Editing an antibody Fv against a RidA family protein

The target is a RidA family protein from Pseudomonadota.

Target sequence: MELISTQPRTMPPGPFSQAFRHGDIVYVAGQVAYDGETGKPVLGDIKAQTRQTLKNLKAVLEAAGSSLDKVLKLTCILPNFPQDYVGFNEAFKEFFPGPHFPARTSIQAGLLGGFVVEIEAIAVCERK

Starting Fv, with each chain numbered sequentially: VH: QVQLQQSGAELSKPGASVKMSCKASGYEFEYDATHWIKQRPGQGLEWIGYILLFMRSIEYNQNFKDKATLTADKSSSTAYMELSSLTSEDSAVYYCARGNRGLDYWGQGTTLTVSS VL: DIQLTQSPSSLAVSAGDNVTMSCKSSQSLAPSSNGKYDLAWYQQKPGQSPKLLIYWSSKRHSGVPDRFTGSGSGTDFTLTISRVQVEDLAIYYCHQIEYPPTFGGGTKLEIK

Modelled complex:
Amino acid sequence: MELISTQPRTMPPGPFSQAFRHGDIVYVAGQVAYDGETGKPVLGDIKAQTRQTLKNLKAVLEAAGSSLDKVLKLTCILPNFPQDYVGFNEAFKEFFPGPHFPARTSIQAGLLGGFVVEIEAIAVCERK
Amino acid sequence: QVQLQQSGAELSKPGASVKMSCKASGYEFEYDATHWIKQRPGQGLEWIGYILLFMRSIEYNQNFKDKATLTADKSSSTAYMELSSLTSEDSAVYYCARGNRGLDYWGQGTTLTVSS
Amino acid sequence: DIQLTQSPSSLAVSAGDNVTMSCKSSQSLAPSSNGKYDLAWYQQKPGQSPKLLIYWSSKRHSGVPDRFTGSGSGTDFTLTISRVQVEDLAIYYCHQIEYPPTFGGGTKLEIK
Repeated sequence: MELISTQPRTMPPGPFSQAFRHGDIVYVAGQVAYDGETGKPVLGDIKAQTRQTLKNLKAVLEAAGSSLDKVLKLTCILPNFPQDYVGFNEAFKEFFPGPHFPARTSIQAGLLGGFVVEIEAIAVCERK
Repeated sequence: QVQLQQSGAELSKPGASVKMSCKASGYEFEYDATHWIKQRPGQGLEWIGYILLFMRSIEYNQNFKDKATLTADKSSSTAYMELSSLTSEDSAVYYCARGNRGLDYWGQGTTLTVSS
Repeated sequence: DIQLTQSPSSLAVSAGDNVTMSCKSSQSLAPSSNGKYDLAWYQQKPGQSPKLLIYWSSKRHSGVPDRFTGSGSGTDFTLTISRVQVEDLAIYYCHQIEYPPTFGGGTKLEIK
């Protein structure tokens, strides 16, 4: 299995990896609205945070030889559920325009650091 | 201007505890990790741990987990390190440093002398 | 934990010489997608705090002269100082930032 990293990192420091690739599948850690260029969170509303989060997810997927259109499964965590769900879906469609959306689970759970969305992914990648 | 200002020199006795401070300015303190590093006289650098407020993350070098306690106060932009059960082996200069792309800004160091 | 071994432990050179020093990790560091590694180099002059020279294995920190060059991959990393100057008298430390972070033992550079 292969460790996948980006520079700048898409995640704050901590005891976790950005992603692992094994065979033709990549497992991407939960991304949040962390801006690796500034080293700071983007603490705007749900749409601003969803855009940054999905930008980060896209970067990690591309580093793994994958892309957003190769995502099989997403898990989305929203602390302010259901009030943020409409805004989340609006920003989500900017990155996943359809008509064949990835399989997706959305749950309510708390997040640290003022984040209002976290998204992890499982995607297909090309073999080296 | 990013700056880390550390508290003054400490003279302590074996068995006591000491708490030193690291005041940050010129950046948003809660979003960058503050690392602590030990340097004994004539020796190299030894990583103690870091604290990162916005993720509520505190991590220690295994060798220091029973020696050092890291805290921070967001309102004063100050990180603290407390060393307990002091011995002569704890006599060193202690640095705080901002963790970003490497440890890009360092405090001036706090000298701790543990004497009988 | 990843151990960093620096060599030589010390060296003495003349002003104007080129100097190369090594930092070897006990296991391969993970590259980023752009081929950079989470490894940094620091300069500590006598009586001063350490100062960042190089981050991401090869990127010079702001204000660092271009005669300082970081390179390497995997387990083997190098700091090169071209046309060494008297003010380069220092101990040089490498530092890896993968969890948990660790420092190398240092290389002392003297100007004879």

All the structures and binding effects here come from computation, not measurement.

Step 1. Which way does affinity move with light D38K + W56F? Result: downward, by prediction. Light Asp38 forms a salt bridge with target Arg9 and a hydrogen bond with target Gln7. Light Trp56 also bonds to that glutamine, and rests against it and target Pro8. The variant cannot be placed reliably. Lysine may repel the arginine, and phenylalanine lacks tryptophan's hydrogen-bond donor, so either could contribute. The starting design remains the template, which changes only when a step improves on it.

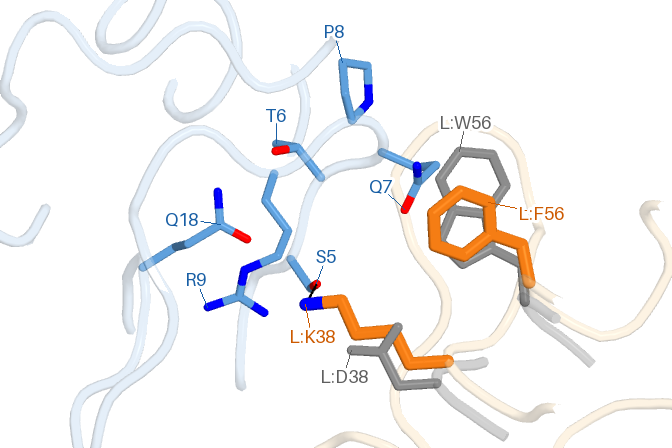
Light D38K + W56F near target Gln7, Pro8 and Arg9, with old side chains in gray, new ones in orange and target residues in blue. Throughout, dashed lines are the polar contacts of just the one model drawn; the text counts only contacts that most of the models share.

Step 2. Does heavy R56Y + light Y99E reduce affinity? Result: yes, predicted affinity decreases. In the template, heavy Arg56 lies against target Leu112, and light Tyr99 against target Pro15. The new contacts are uncertain, but aromatic rings pair well with proline, and a charged glutamate is probably a poor substitute.

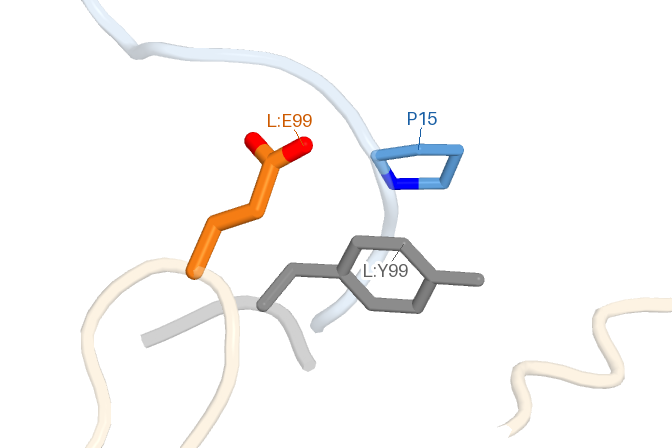
Light Y99E beside target Pro15.

Step 3. Would heavy M55S + light D38N hurt how the binder sticks? Result: yes, it is predicted to hurt. Heavy Met55 touches target Pro12, and serine offers much less nonpolar surface. Asparagine at light 38 keeps aspartate's shape but lacks the charge that pairs with target Arg9. With no dependable structure for the variant, both explanations stay open.

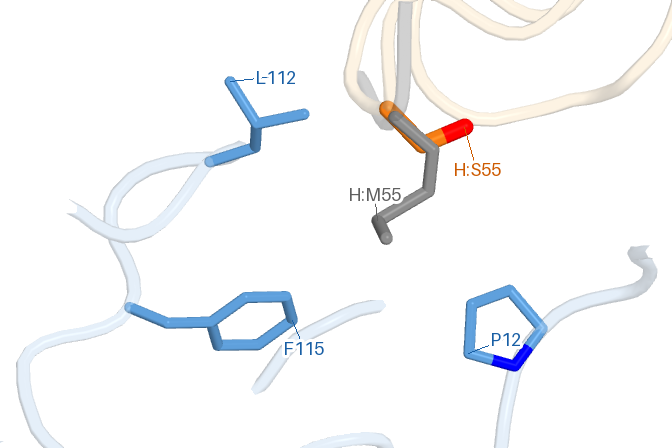
Heavy M55S near target Pro12, Leu112 and Phe115.

Step 4. If you introduce light P31K + D38H, does binding go down? Result: yes, computed binding drops. Light Pro31 only grazes target Ser5, whereas light Asp38 engages target Gln7 and Arg9. No clear binding arrangement emerges. Removing an acid and adding a lysine may make this loop, CDR-L1, a poorer partner for the arginine.

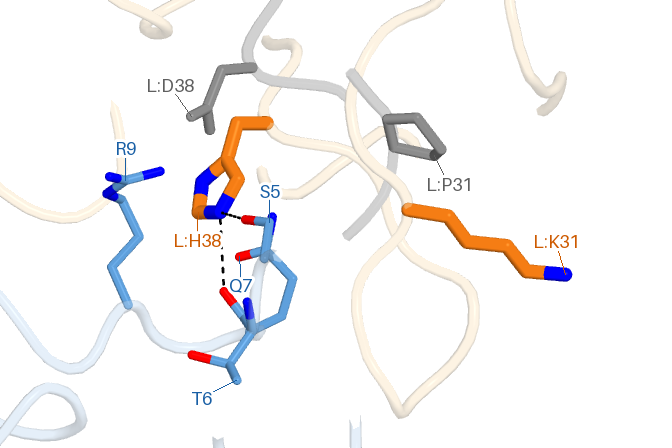
Light P31K + D38H near target Ser5, Thr6, Gln7 and Arg9.

Step 5. Does heavy Y50D + F54Y hurt or help? Result: neither, as predicted binding is about the same, and the template stays. Heavy Tyr50 brushes target Pro13 and Gly14, while aspartate makes no lasting contact. At heavy 54, tyrosine keeps phenylalanine's packing against target Pro41, Gly113 and Phe115, along with the backbone hydrogen bond to that glycine. It loses target Pro12 and Tyr34, and light Asp38 loses its bond to target Gln7. Keeping an aromatic ring on this largely nonpolar patch may be what makes the pair tolerable.

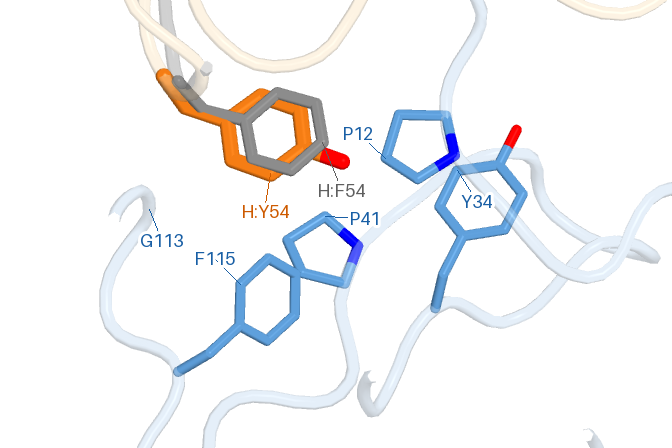
Heavy F54Y among target Pro12, Tyr34, Pro41, Gly113 and Phe115.

Step 6. Can you order heavy R101I + light S32N without worrying about losing binding? Result: no, binding is expected to drop. Heavy Arg101 donates a hydrogen bond to the backbone of target Glu37, which an isoleucine side chain cannot do. Light Ser32 sits against target Thr6 and Gln7, where asparagine might be crowded. The variant's placement is too uncertain to check either idea.

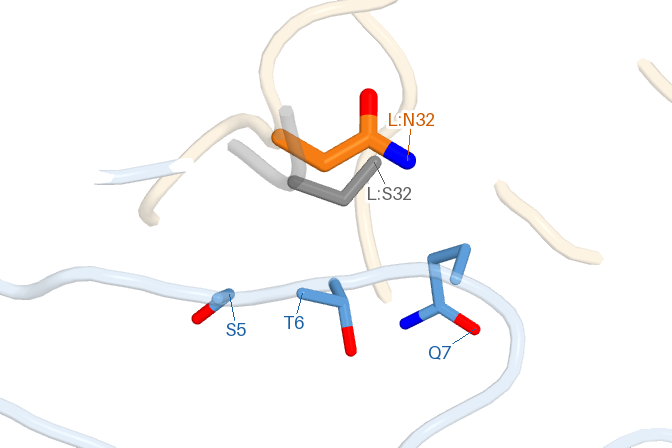
Light S32N near target Ser5, Thr6 and Gln7, with the variant laid onto the template's pose.

Step 7. Which way does affinity move with light N34L? Result: sharply downward, in the prediction. Light Asn34, in CDR-L1, makes only glancing contact with target Gln7, and the leucine variant finds no convincing fit. So faint a contact does not explain so large a loss. Perhaps the polar asparagine helps shape the loop.

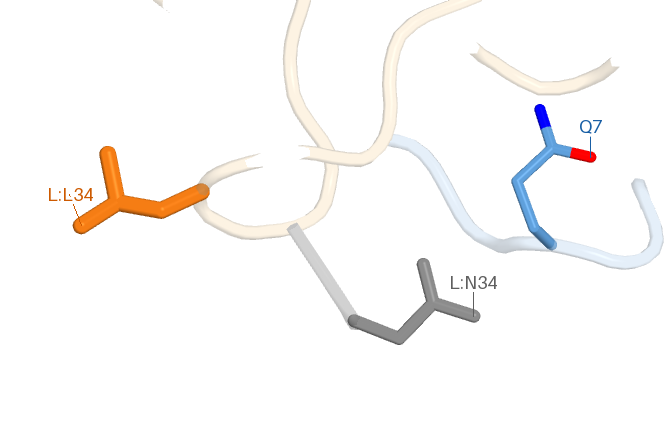
Light N34L beside target Gln7, with the variant laid onto the template's pose.

Step 8. Does heavy Y50D + L52N reduce affinity? Result: yes, modelled affinity decreases. Heavy Leu52 presses against target Pro13, which heavy Tyr50 just reaches. The new contacts are unresolved. Since heavy Y50D is tolerated in step 5, suspicion falls on putting a polar asparagine against the proline ring, although heavy L52N is not tested alone.

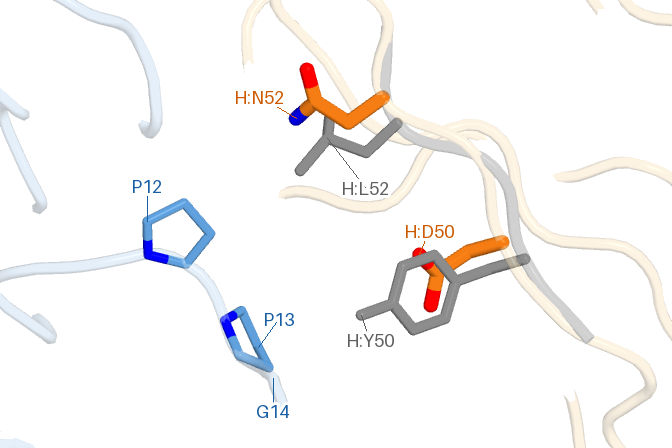
Heavy Y50D + L52N near target Pro12, Pro13 and Gly14.

Step 9. Would heavy F54S + light S32N hurt how the binder sticks? Result: yes, it is predicted to hurt badly. Heavy Phe54 nestles among target Pro12, Tyr34, Pro41, Gly113 and Phe115, and serine is probably too small and polar to fill that space. That fits the tolerance for tyrosine in step 5. However, the variant has no trustworthy pose, and light S32N, beside target Thr6 and Gln7, may share the blame.

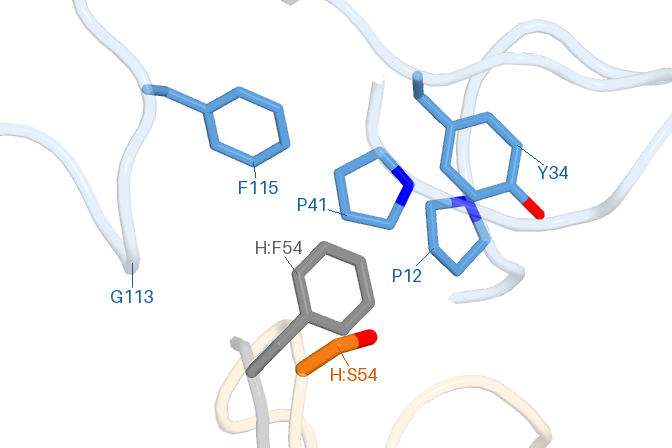
Heavy F54S among target Pro12, Tyr34, Pro41, Gly113 and Phe115.

Step 10. If you introduce heavy R56I, does binding go down? Result: no, predicted binding holds about steady, and the template is unchanged. Isoleucine leans on target Leu112 just as arginine does. This suggests that the contact depends on the side chain's hydrocarbon portion and has little need for its charge.

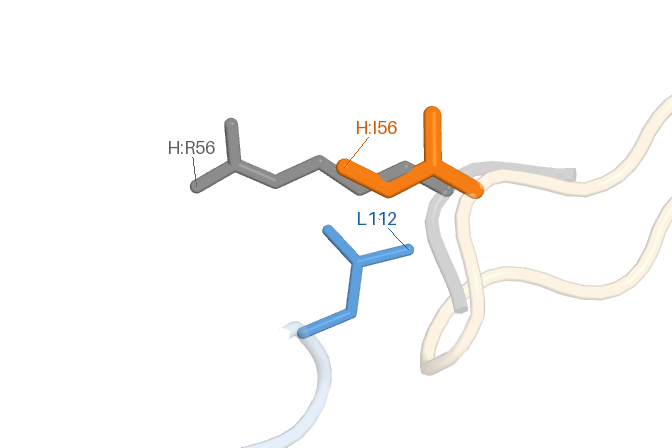
Heavy R56I beside target Leu112.

Step 11. Does heavy Y31K + D32K hurt or help? Result: it hurts predicted binding severely. In CDR-H1, heavy Tyr31 covers target Lys40, Pro41 and Leu43, while heavy Asp32 skims target Gly39. The variant cannot be positioned with confidence. Plausibly, it both loses the ring's packing and brings repelling positive charges near target Lys40.

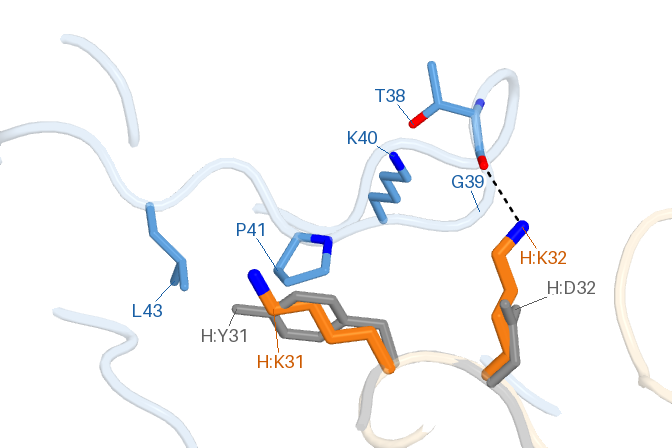
Heavy Y31K + D32K near target Gly39, Lys40, Pro41 and Leu43.

Step 12. Can you order heavy Y31V + light D38P without risking binding? Result: no, computed binding falls. Valine is nonpolar but may be too short to span target Lys40, Pro41 and Leu43 as tyrosine does. Proline at light 38 cannot reproduce aspartate's bonds to target Gln7 and Arg9, and it constrains the backbone. The resulting geometry is unclear, and the effects cannot be separated.

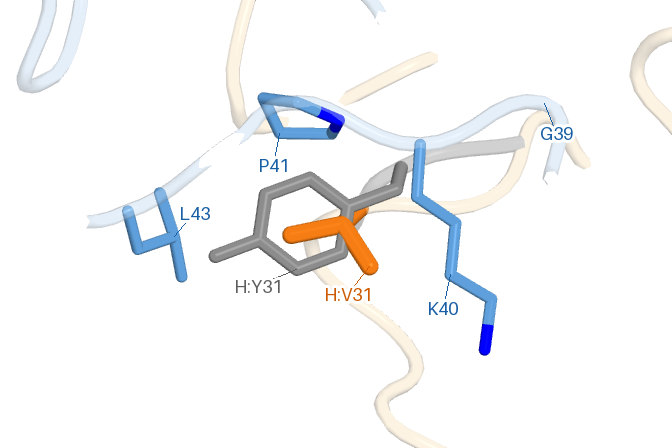
Heavy Y31V near target Gly39, Lys40, Pro41 and Leu43.

Step 13. Which way does affinity move with heavy Y31W? Result: downward, as modelled. Tryptophan keeps an aromatic side chain at the position facing target Lys40, Pro41 and Leu43, yet no reliable complex emerges. Because this edit stands alone, it suggests that tyrosine's particular size, shape or hydroxyl matters.

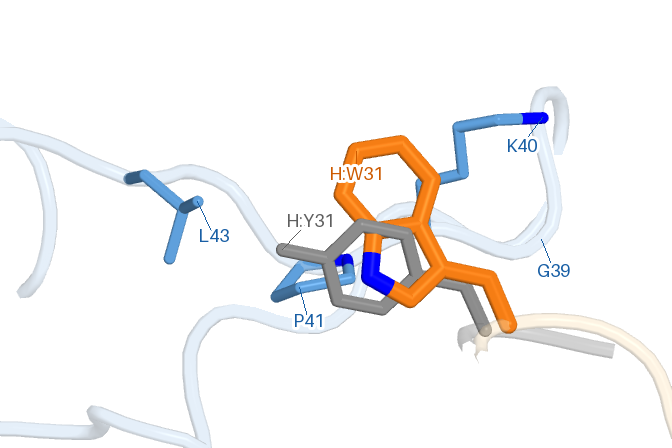
Heavy Y31W near target Gly39, Lys40, Pro41 and Leu43.

Step 14. Does heavy L52I + light P31G reduce affinity? Result: no, predicted affinity increases, and this becomes the template. Isoleucine keeps leucine's contact with target Pro13. Light Gly31 gives up proline's faint touch on target Ser5, and light Ser33 leaves target Ala63. These contacts do not explain the gain. Glycine may let CDR-L1 relax, but either edit could be responsible.

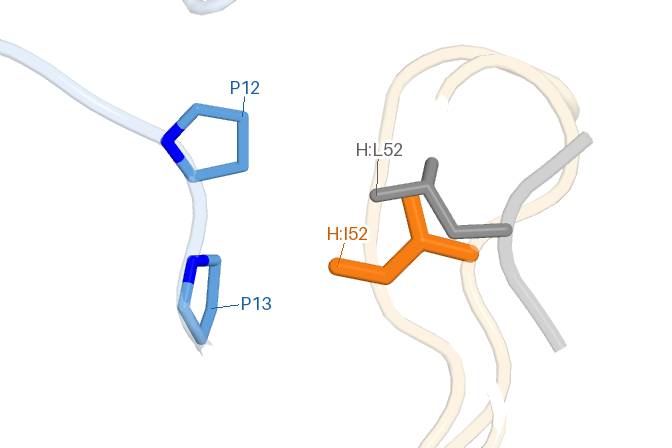
Heavy L52I beside target Pro12 and Pro13.

Step 15. Would light G31R + Y37L hurt how the binder sticks? Result: yes, it is predicted to hurt, so the step 14 template stays. Unlike glycine, light Arg31 engages the target, with a salt bridge to Glu2 and backbone hydrogen bonds to Leu3 and Ser5. Light Leu37 loses tyrosine's slight contact with target Gln7, while light Asn34 and Asp38 gain contacts with that glutamine and light Ser33 returns to target Ala63. But the new arginine also sits near target Arg21. That repulsion, or the loss of the tyrosine, may outweigh the added contacts.

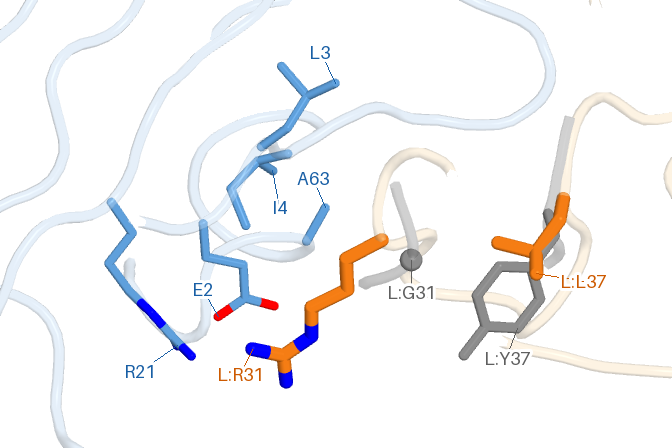
Light G31R + Y37L with target Glu2, Leu3, Ile4, Arg21 and Ala63.

Step 16. If you introduce heavy I52L + light I97G, does binding go down? Result: no, computed binding goes up, and both edits enter the template. Heavy 52 returns to leucine, still against target Pro13. In CDR-L3, light Ile97 has no stable target contact, whereas glycine just reaches target Arg9. Removing bulk may let the interface resettle, though this step does not isolate that effect.

Elsewhere, heavy Phe54 picks up a backbone hydrogen bond with target Gly113, heavy Met55 meets target Leu112, and heavy Arg98 comes near the like charge of target Lys40. Packing is lost between heavy Tyr31 and target Lys40, heavy Tyr50 and target Pro13, and light Ala30 and target Leu3.

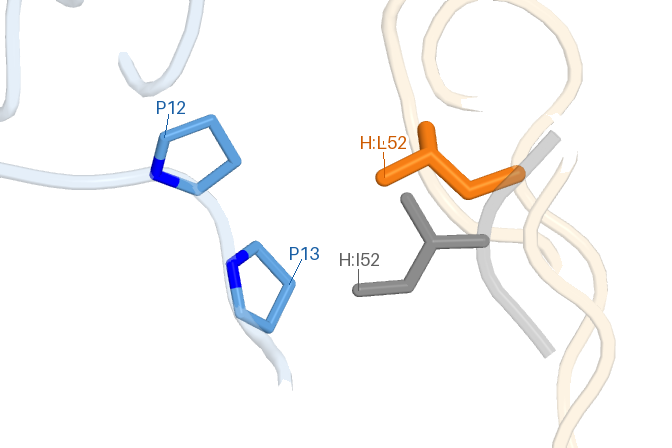
Heavy I52L beside target Pro12 and Pro13.

Step 17. Does heavy G102A hurt or help? Result: it helps predicted binding and joins the template. Neither residue at this CDR-H3 position holds a contact with the target, but the binder shifts. Target Lys40 trades its salt bridge with heavy Asp32 for one with heavy Glu28, and now lies against both that glutamate and heavy Tyr31. Heavy Tyr31 leaves target Leu43, and heavy Phe54 loses its backbone bond to target Gly113. Alanine probably acts indirectly, by restricting the loop's shape.

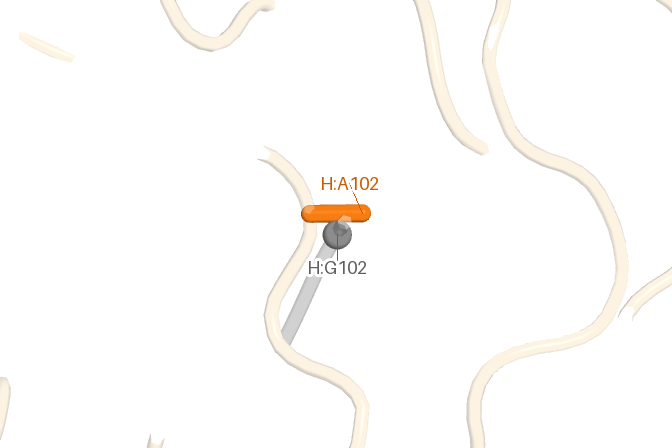
Heavy G102A, with the old binder laid onto the new pose and no target residue close enough to draw.

The step 17 design is the best overall, with a confidently modelled interface and far better predicted binding than the start. It carries light P31G + light I97G + heavy G102A.

Final sequence: VH: QVQLQQSGAELSKPGASVKMSCKASGYEFEYDATHWIKQRPGQGLEWIGYILLFMRSIEYNQNFKDKATLTADKSSSTAYMELSSLTSEDSAVYYCARGNRALDYWGQGTTLTVSS VL: DIQLTQSPSSLAVSAGDNVTMSCKSSQSLAGSSNGKYDLAWYQQKPGQSPKLLIYWSSKRHSGVPDRFTGSGSGTDFTLTISRVQVEDLAIYYCHQGEYPPTFGGGTKLEIK

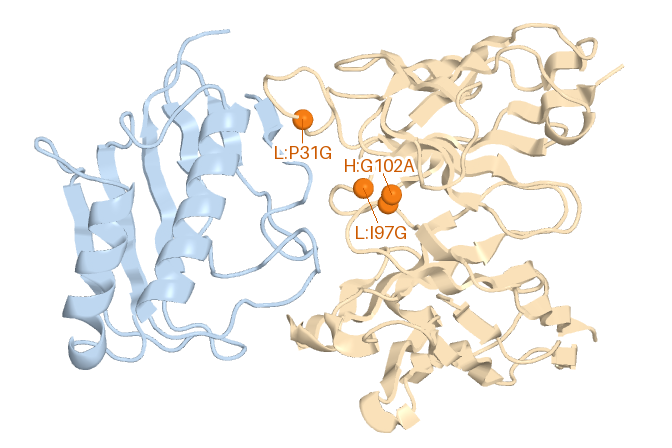
The whole final complex, with the target in pale blue, the binder in pale orange and side chains that differ from the start as orange spheres.

So what does this target want? The predictions favor aromatic and nonpolar side chains against its prolines and their neighbors. In the final model, heavy Tyr31 covers target Lys40 and Pro41, and heavy Phe54 meets target Pro41 and Phe115. Heavy Leu52 and Tyr50 rest on target Pro13, with the tyrosine also bonding to the backbone there. Heavy Met55 touches target Pro12 and Leu112, and light Tyr99 lies on target Gly14 and Pro15. Tyrosine appears acceptable at heavy 54, as does isoleucine at heavy 52 or 56.

Around that packing, the predictions favor acids facing the target's positive charges: heavy Glu28 pairs with target Lys40, and light Glu98 with target Arg9. Light Asp38, the arginine's partner at the start, also looks worth keeping, since every pair of edits replacing it fares worse. Heavy Arg101 hydrogen-bonds along target Ser5 to Gln7, light Ser33 to the backbone of target Glu62 and Ala63, and the backbone of light Gly31 to target Leu3 and Ser5.

The predictions argue against lysines at heavy 31 and 32, tryptophan at heavy 31, leucine at light 34, and small polar replacements at heavy 52, 54 and 55, though much of that evidence comes from paired edits. They favor keeping the main contact residues and placing small ones nearby: glycine at light 31 and 97, and alanine at heavy 102.